Designing a minibinder against SufU

The surface this binder covered on SufU, a bacterial zinc-dependent sulfurtransferase, was mostly helical. A helix near the target's N-terminus offered isoleucines bordered by charged side chains, and a nearby loop presented a phenylalanine.

The target sequence: MSGDELRDLYQDVIIDHGKRPRNFRKLEDATHTAEGFNPLCGDQLRIYIKLAGGVIEDIGFQGVGCAISQASASLMTLAVKGKKPEEALALFARVHTLLTEGPNARVVPAELGKLAVLSGVWEFPVRVKCATLAWHTLRSALEGSDAQVSTE

The starting binder, 85 residues long: SLSPLEQLQQLKDKTLNYIFKVDNGDPEATPEYQDKTEKALIKEYKRLKKMVKDDEDKEVQSLLRRVRFIMFINFKNKKLLFKDQ

The binder's third helix made most of the contacts. Its Phe69 and Phe72 lay against target Ile15 and its neighbours, its Ile70 and Ile73 met target Phe124, and its arginines paired with target Asp12 and Glu123. In each round, a script made changes to the running best. All structures and shifts in binding described here were predicted by computer, not measured.

Round 1. With p.Arg65Ile, p.Arg68Lys and p.Phe69Arg, the modelled complex seemed more loosely bound, so the starting design stayed. Binder positions 65 and 68 lost their salt bridges to target Asp12. The new Arg69 paired with target Asp8 and Asp12 but left Ile14, and the binder shifted. The new charge pairs apparently could not make up for the losses.

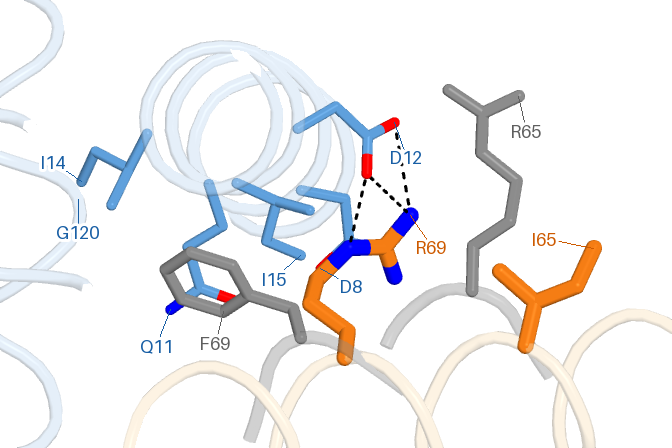
The p.Phe69Arg and p.Arg65Ile changes, with old side chains gray, new ones orange, and target Asp8, Gln11, Asp12, Ile14, Ile15 and Gly120 blue. Throughout, dashed lines are the polar contacts of just the one model drawn; the description keeps to bonds found in a majority of the models.

Round 2. The p.Asp13Asn, p.Tyr33Phe and p.Lys79Glu variant was a keeper, predicted to bind better, and became the running best. None of these positions touched the target steadily, before or after. The benefit may have been indirect: binder Arg66 gained a hydrogen bond to target Gln11, and binder Ile73 settled against target Ile68.

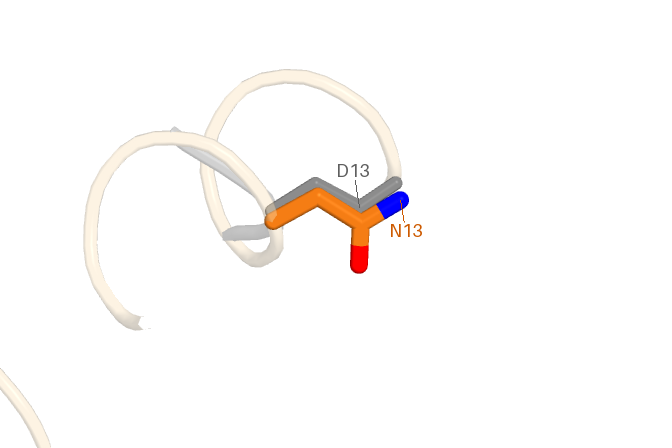
The p.Asp13Asn change, with no target residue close enough to draw.

Round 3. The predicted outcome of p.Phe69Lys, p.Ile73Val and p.Phe82Met was a much less stable complex, and the changes were discarded. The binder sat differently, with Lys69 on target Leu9, Val73 on target Lys114, and Met82 without a lasting partner. Together, the replaced hydrophobic side chains had probably anchored the original arrangement.

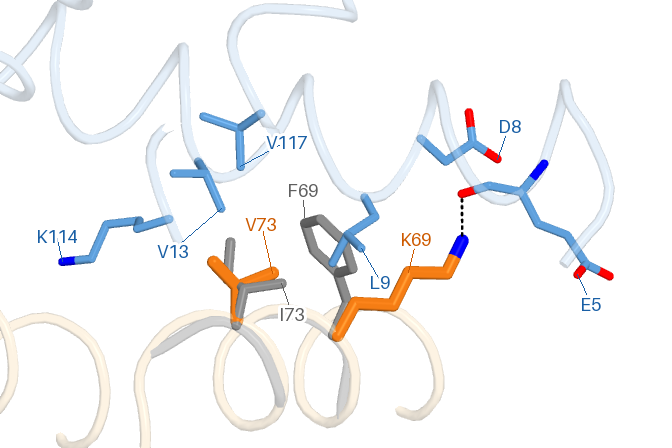
The p.Phe69Lys and p.Ile73Val changes near target Leu9, Val13 and Lys114, with the old binder laid onto the new pose.

Round 4. With p.Leu16Phe, p.Asp23Arg and p.Arg66Leu, the computed complex seemed far more loosely bound, and the running best stood. Binder Leu66 could not reproduce arginine's salt bridge to target Glu123 or hydrogen bond to Gln11. Binder Arg23 only grazed target Val126, while Phe16 still met target Phe124. The lost polar contacts were a plausible cause, though not an isolated one.

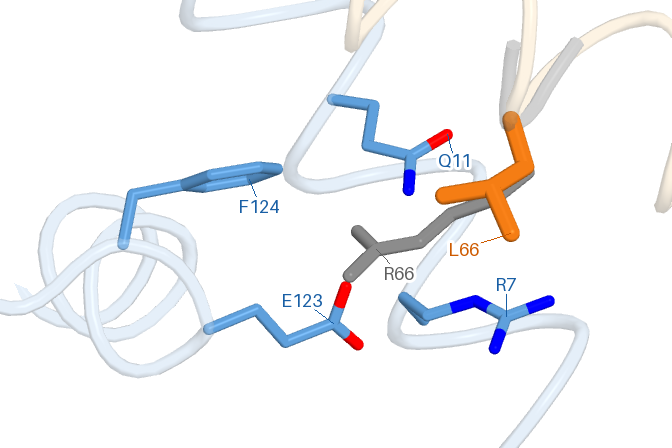
The p.Arg66Leu change beside target Arg7, Gln11, Glu123 and Phe124.

Round 5. The p.Ser62Tyr, p.Arg65Leu and p.Asn74Gly variant was dropped, with far worse predicted binding. Binder Ser62 had hydrogen-bonded to target Arg7, Arg65 had paired with target Asp8, and Asn74 had rested on target Phe124 and Arg127. The variant could not be placed reliably, and no single change could be blamed.

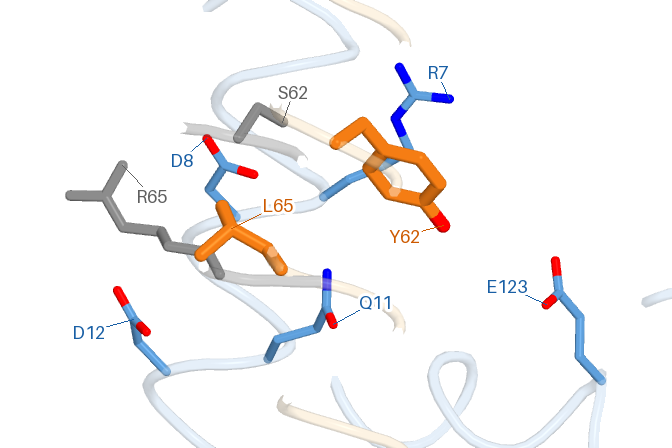
The p.Ser62Tyr and p.Arg65Leu changes with target Arg7, Asp8 and Asp12.

Round 6. The computed outcome of p.Phe72Tyr was a sharply destabilized complex, so phenylalanine stayed. Its ring had nestled among target Ile15, Gly18, Lys19 and Ala67. An added hydroxyl may be costly to bury there, but the binder's position was too uncertain to confirm this.

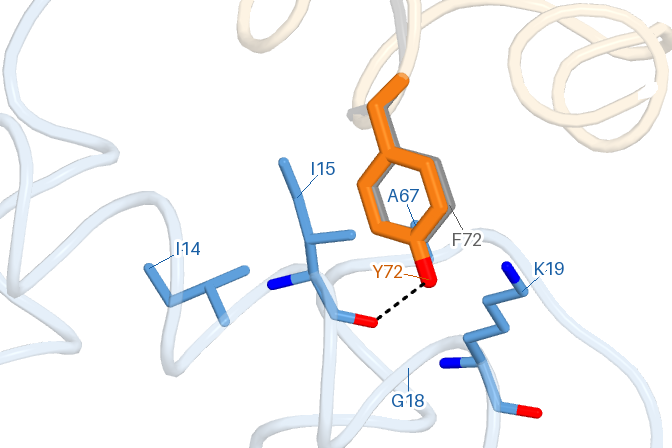
The p.Phe72Tyr change among target Ile15, Gly18, Lys19 and Ala67.

Round 7. With p.Leu63Val, the modelled complex seemed more tightly bound, and the change was carried forward. Neither side chain had a persistent target partner, so the contacts did not explain the gain.

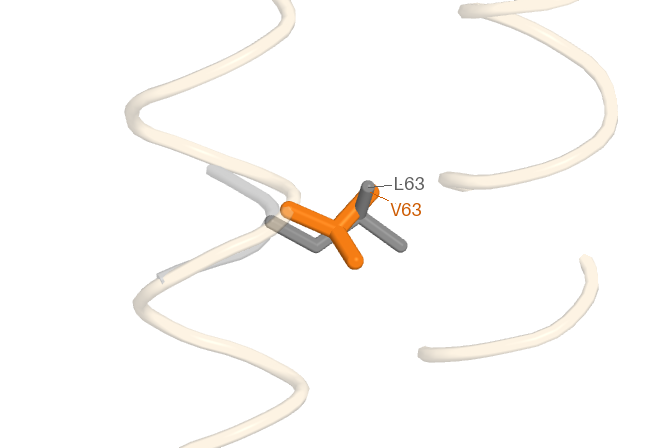
The p.Leu63Val change, with no target residue within drawing range.

Round 8. The p.Gln10Ile, p.Ile19Val and p.Phe72Tyr variant was predicted to bind worse and was set aside. Binder Ile10 stayed off the interface, and Val19 still touched target Phe124. This time Tyr72 kept phenylalanine's partners and hydrogen-bonded to the backbone of target Lys19, while binder Arg66 lost its bond to target Gln11. A new hydrogen bond did not guarantee a net gain.

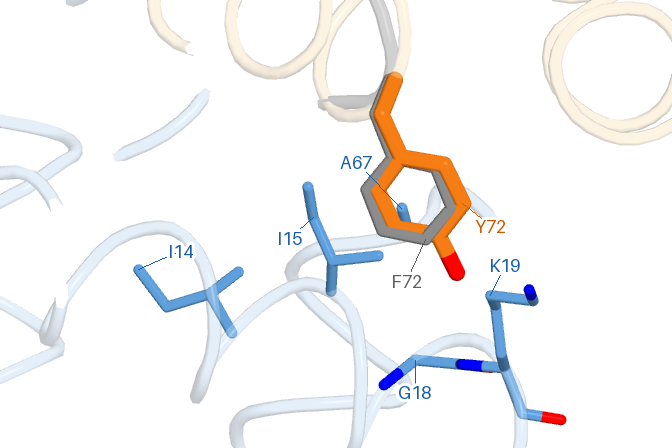
The p.Phe72Tyr change with target Ile14, Ile15, Gly18, Lys19 and Ala67.

Round 9. The predicted outcome of p.Gln10Ile, p.Leu64Phe and p.Lys78Pro was a more stable complex, and all three joined the running best. Binder positions 10 and 64 made no lasting target contact, and Pro78 merely brushed target Ala67, where lysine had packed. Binder Arg68 gained contact with target Ile15, although Arg65 left target Asp12 and Phe69 left target Gly120. This mixed exchange offered no clear explanation.

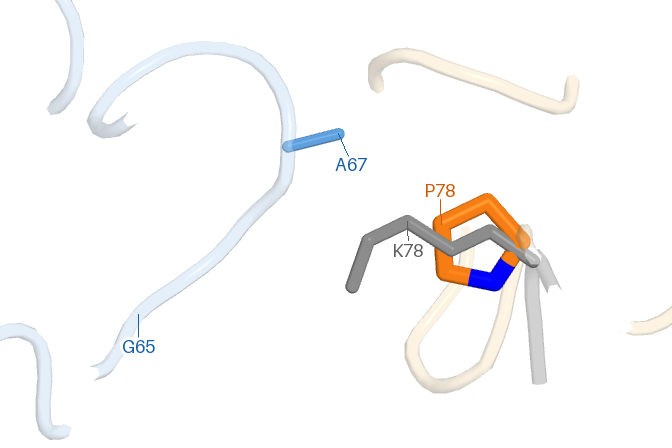
The p.Lys78Pro change beside target Gly65 and Ala67.

Round 10. With p.Ser62Tyr, p.Phe69Gln and p.Phe82Trp, the predicted complex seemed far looser, and nothing was kept. Binder Ser62 had hydrogen-bonded to target Arg7 and Asp8, Phe69 had covered target Gln11 and Ile14, and Phe82 had met target Ile15 and Lys19. No dependable arrangement emerged. Added bulk or the loss of the ring at 69 could have been responsible.

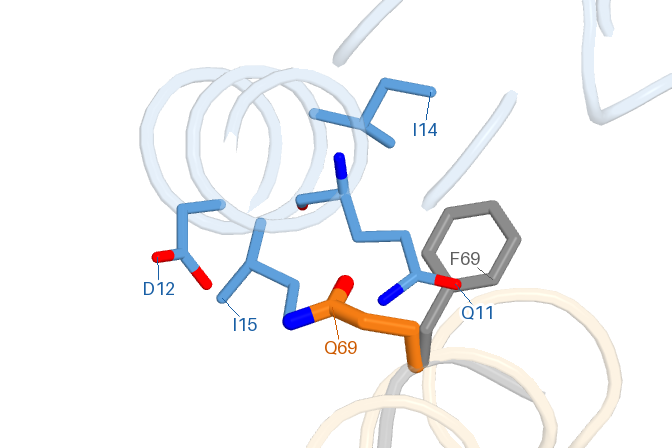
The p.Phe69Gln change, laid onto the earlier pose, near target Gln11, Ile14 and Ile15.

Round 11. The p.Arg66His variant was dropped, as it was expected to bind far worse, and its placement was uncertain. Histidine is shorter than arginine and mostly uncharged, so it probably could not sustain the links to target Glu123 and Gln11 that supported this pose.

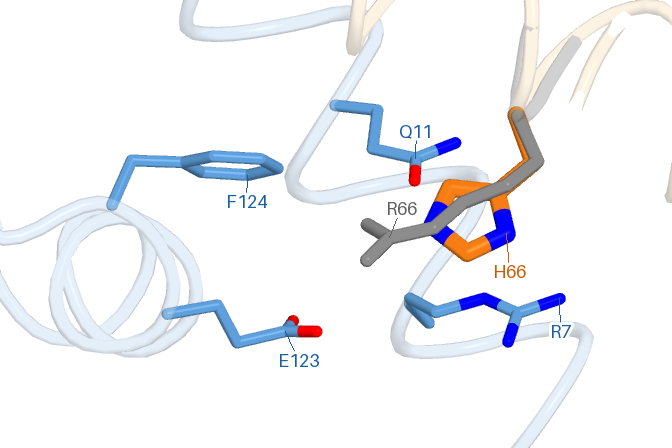
The p.Arg66His change, laid onto the earlier pose, near target Arg7, Gln11 and Glu123.

Round 12. The modelled outcome of p.Asn74Pro was a greatly destabilized complex, so asparagine remained. It had leaned on target Arg127, whereas the variant found no convincing seat. Proline lacks a backbone amide hydrogen and may have disturbed the third helix, besides removing asparagine's side chain.

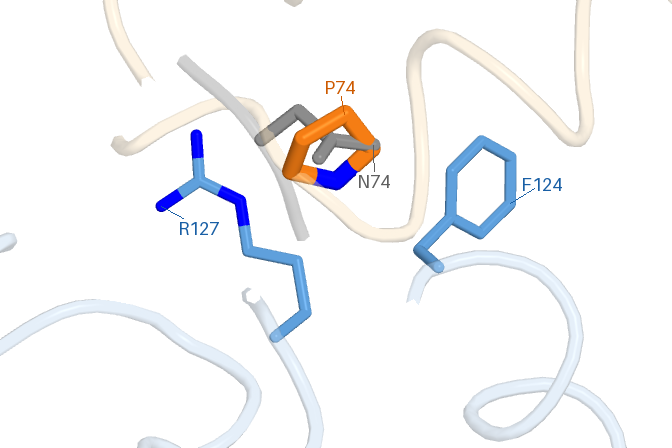
The p.Asn74Pro change beside target Phe124 and Arg127.

Round 13. With p.Leu16Phe, p.Asp23Ser and p.Arg68Glu, the computed complex seemed much more loosely bound, and the running best held. Binder Phe16 stayed on target Phe124, but Ser23 hardly reached target Val126. Glu68 still touched target Ile15 but lost the salt bridge to Asp12, which it may have repelled. Binder Ile73 also parted from target Ile68.

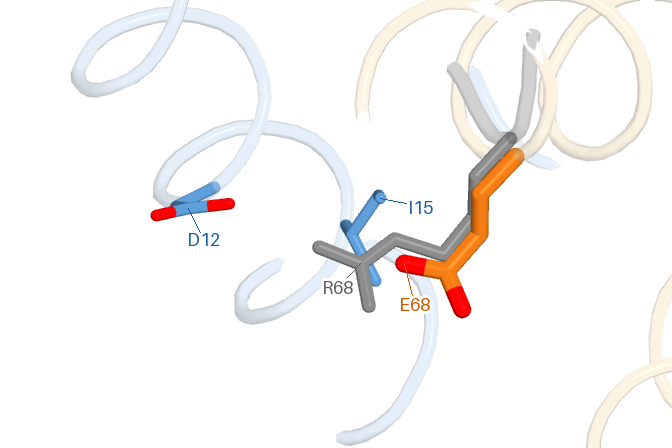
The p.Arg68Glu change beside target Asp12 and Ile15.

Round 14. The p.Asn74Thr variant was rejected, with far weaker predicted binding. Threonine still touched target Arg127, and binder Asp23 even gained a salt bridge to that residue, but binder Ile73 lost target Ile68. The branched side chain may have upset neighbouring packing, though the contacts did not readily explain so large a drop.

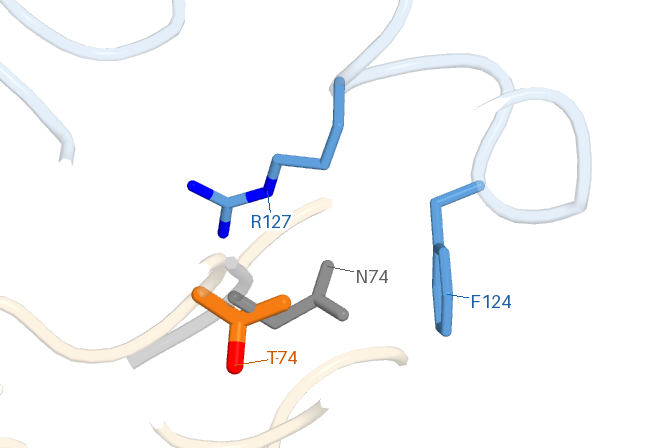
The p.Asn74Thr change beside target Phe124 and Arg127.

Round 15. The predicted outcome of p.Arg68Gln was a far less stable complex, so arginine stayed. Glutamine preserved the contact with target Ile15 but not the salt bridge to Asp12, and binder Ile73 again left target Ile68. This lone change suggested that losing the charge pair was costly even without repulsion.

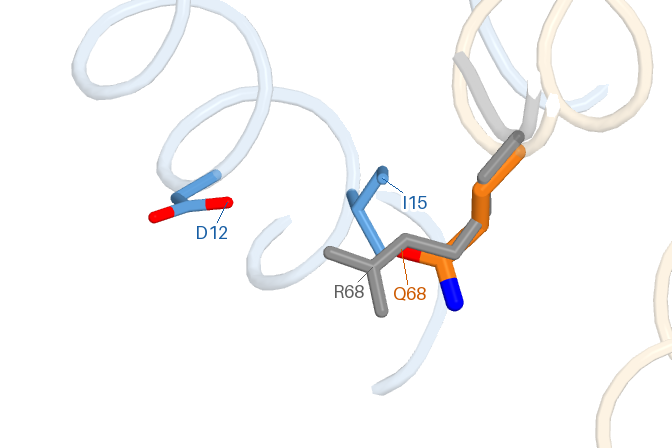
The p.Arg68Gln change beside target Asp12 and Ile15.

Round 16. With p.Arg66Tyr, p.Phe72Lys and p.Phe82Trp, the modelled complex seemed about as tightly bound, and the running best was retained. The binder took a different pose: Tyr66 lay on target Leu9 and Asp12 instead of Gln11 and Glu123, while Lys72 and Trp82 had no consistent partners. The result therefore said little about what the original pose tolerated.

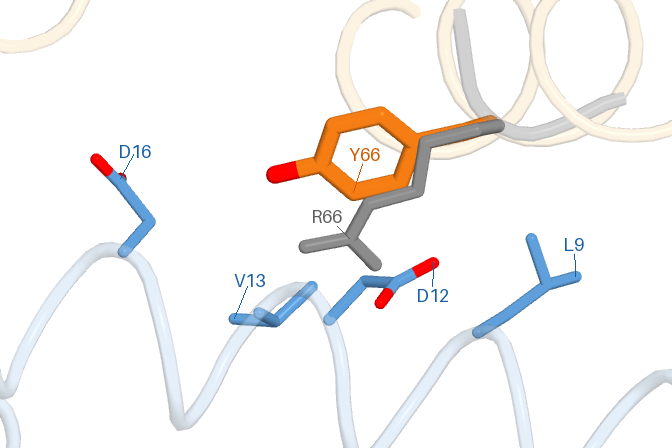
The p.Arg66Tyr change near target Leu9, Asp12, Val13 and Asp16, with the old binder laid onto the new pose.

The overall best design came from round 9 and was predicted to bind far better than the start, with a confidently modelled interface. It carried p.Gln10Ile, p.Asp13Asn, p.Tyr33Phe, p.Leu63Val, p.Leu64Phe, p.Lys78Pro and p.Lys79Glu.

The final sequence: SLSPLEQLQILKNKTLNYIFKVDNGDPEATPEFQDKTEKALIKEYKRLKKMVKDDEDKEVQSVFRRVRFIMFINFKNPELLFKDQ

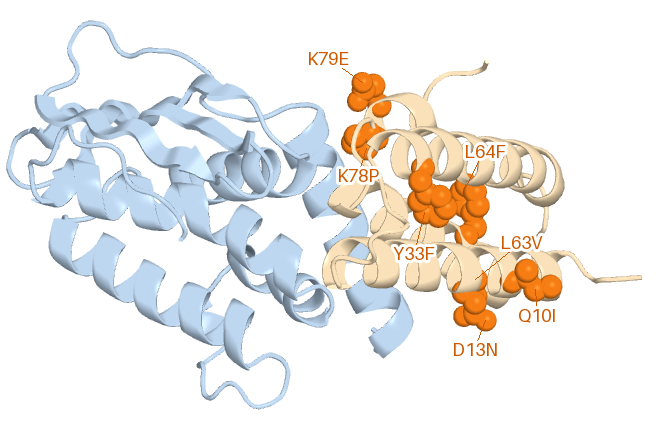
The whole final complex, with the target pale blue, the binder pale orange, and side chains that differ from the start as orange spheres.

For this face of SufU, the predictions favored a hydrophobic centre. That meant binder phenylalanines at 69, 72 and 82 over the patch around target Ile14 and Ile15, with binder Leu16, Phe20, Ile70 and Ile73 around target Phe124, and Ile73 also reaching target Ile68. At the rim, they favored binder arginines at 65, 66 and 68 facing target Asp8, Glu123 and Asp12 respectively, a small hydrogen-bonding serine at 62, and asparagine at 74 against target Arg127.

The firmest warnings came from single changes, where the predictions disfavored histidine at binder position 66, glutamine at 68, tyrosine at 72, and proline or threonine at 74. The other preferences rested on grouped changes or contacts alone. Predicted gains came from preserving the central contacts and varying positions outside the interface or at its edge.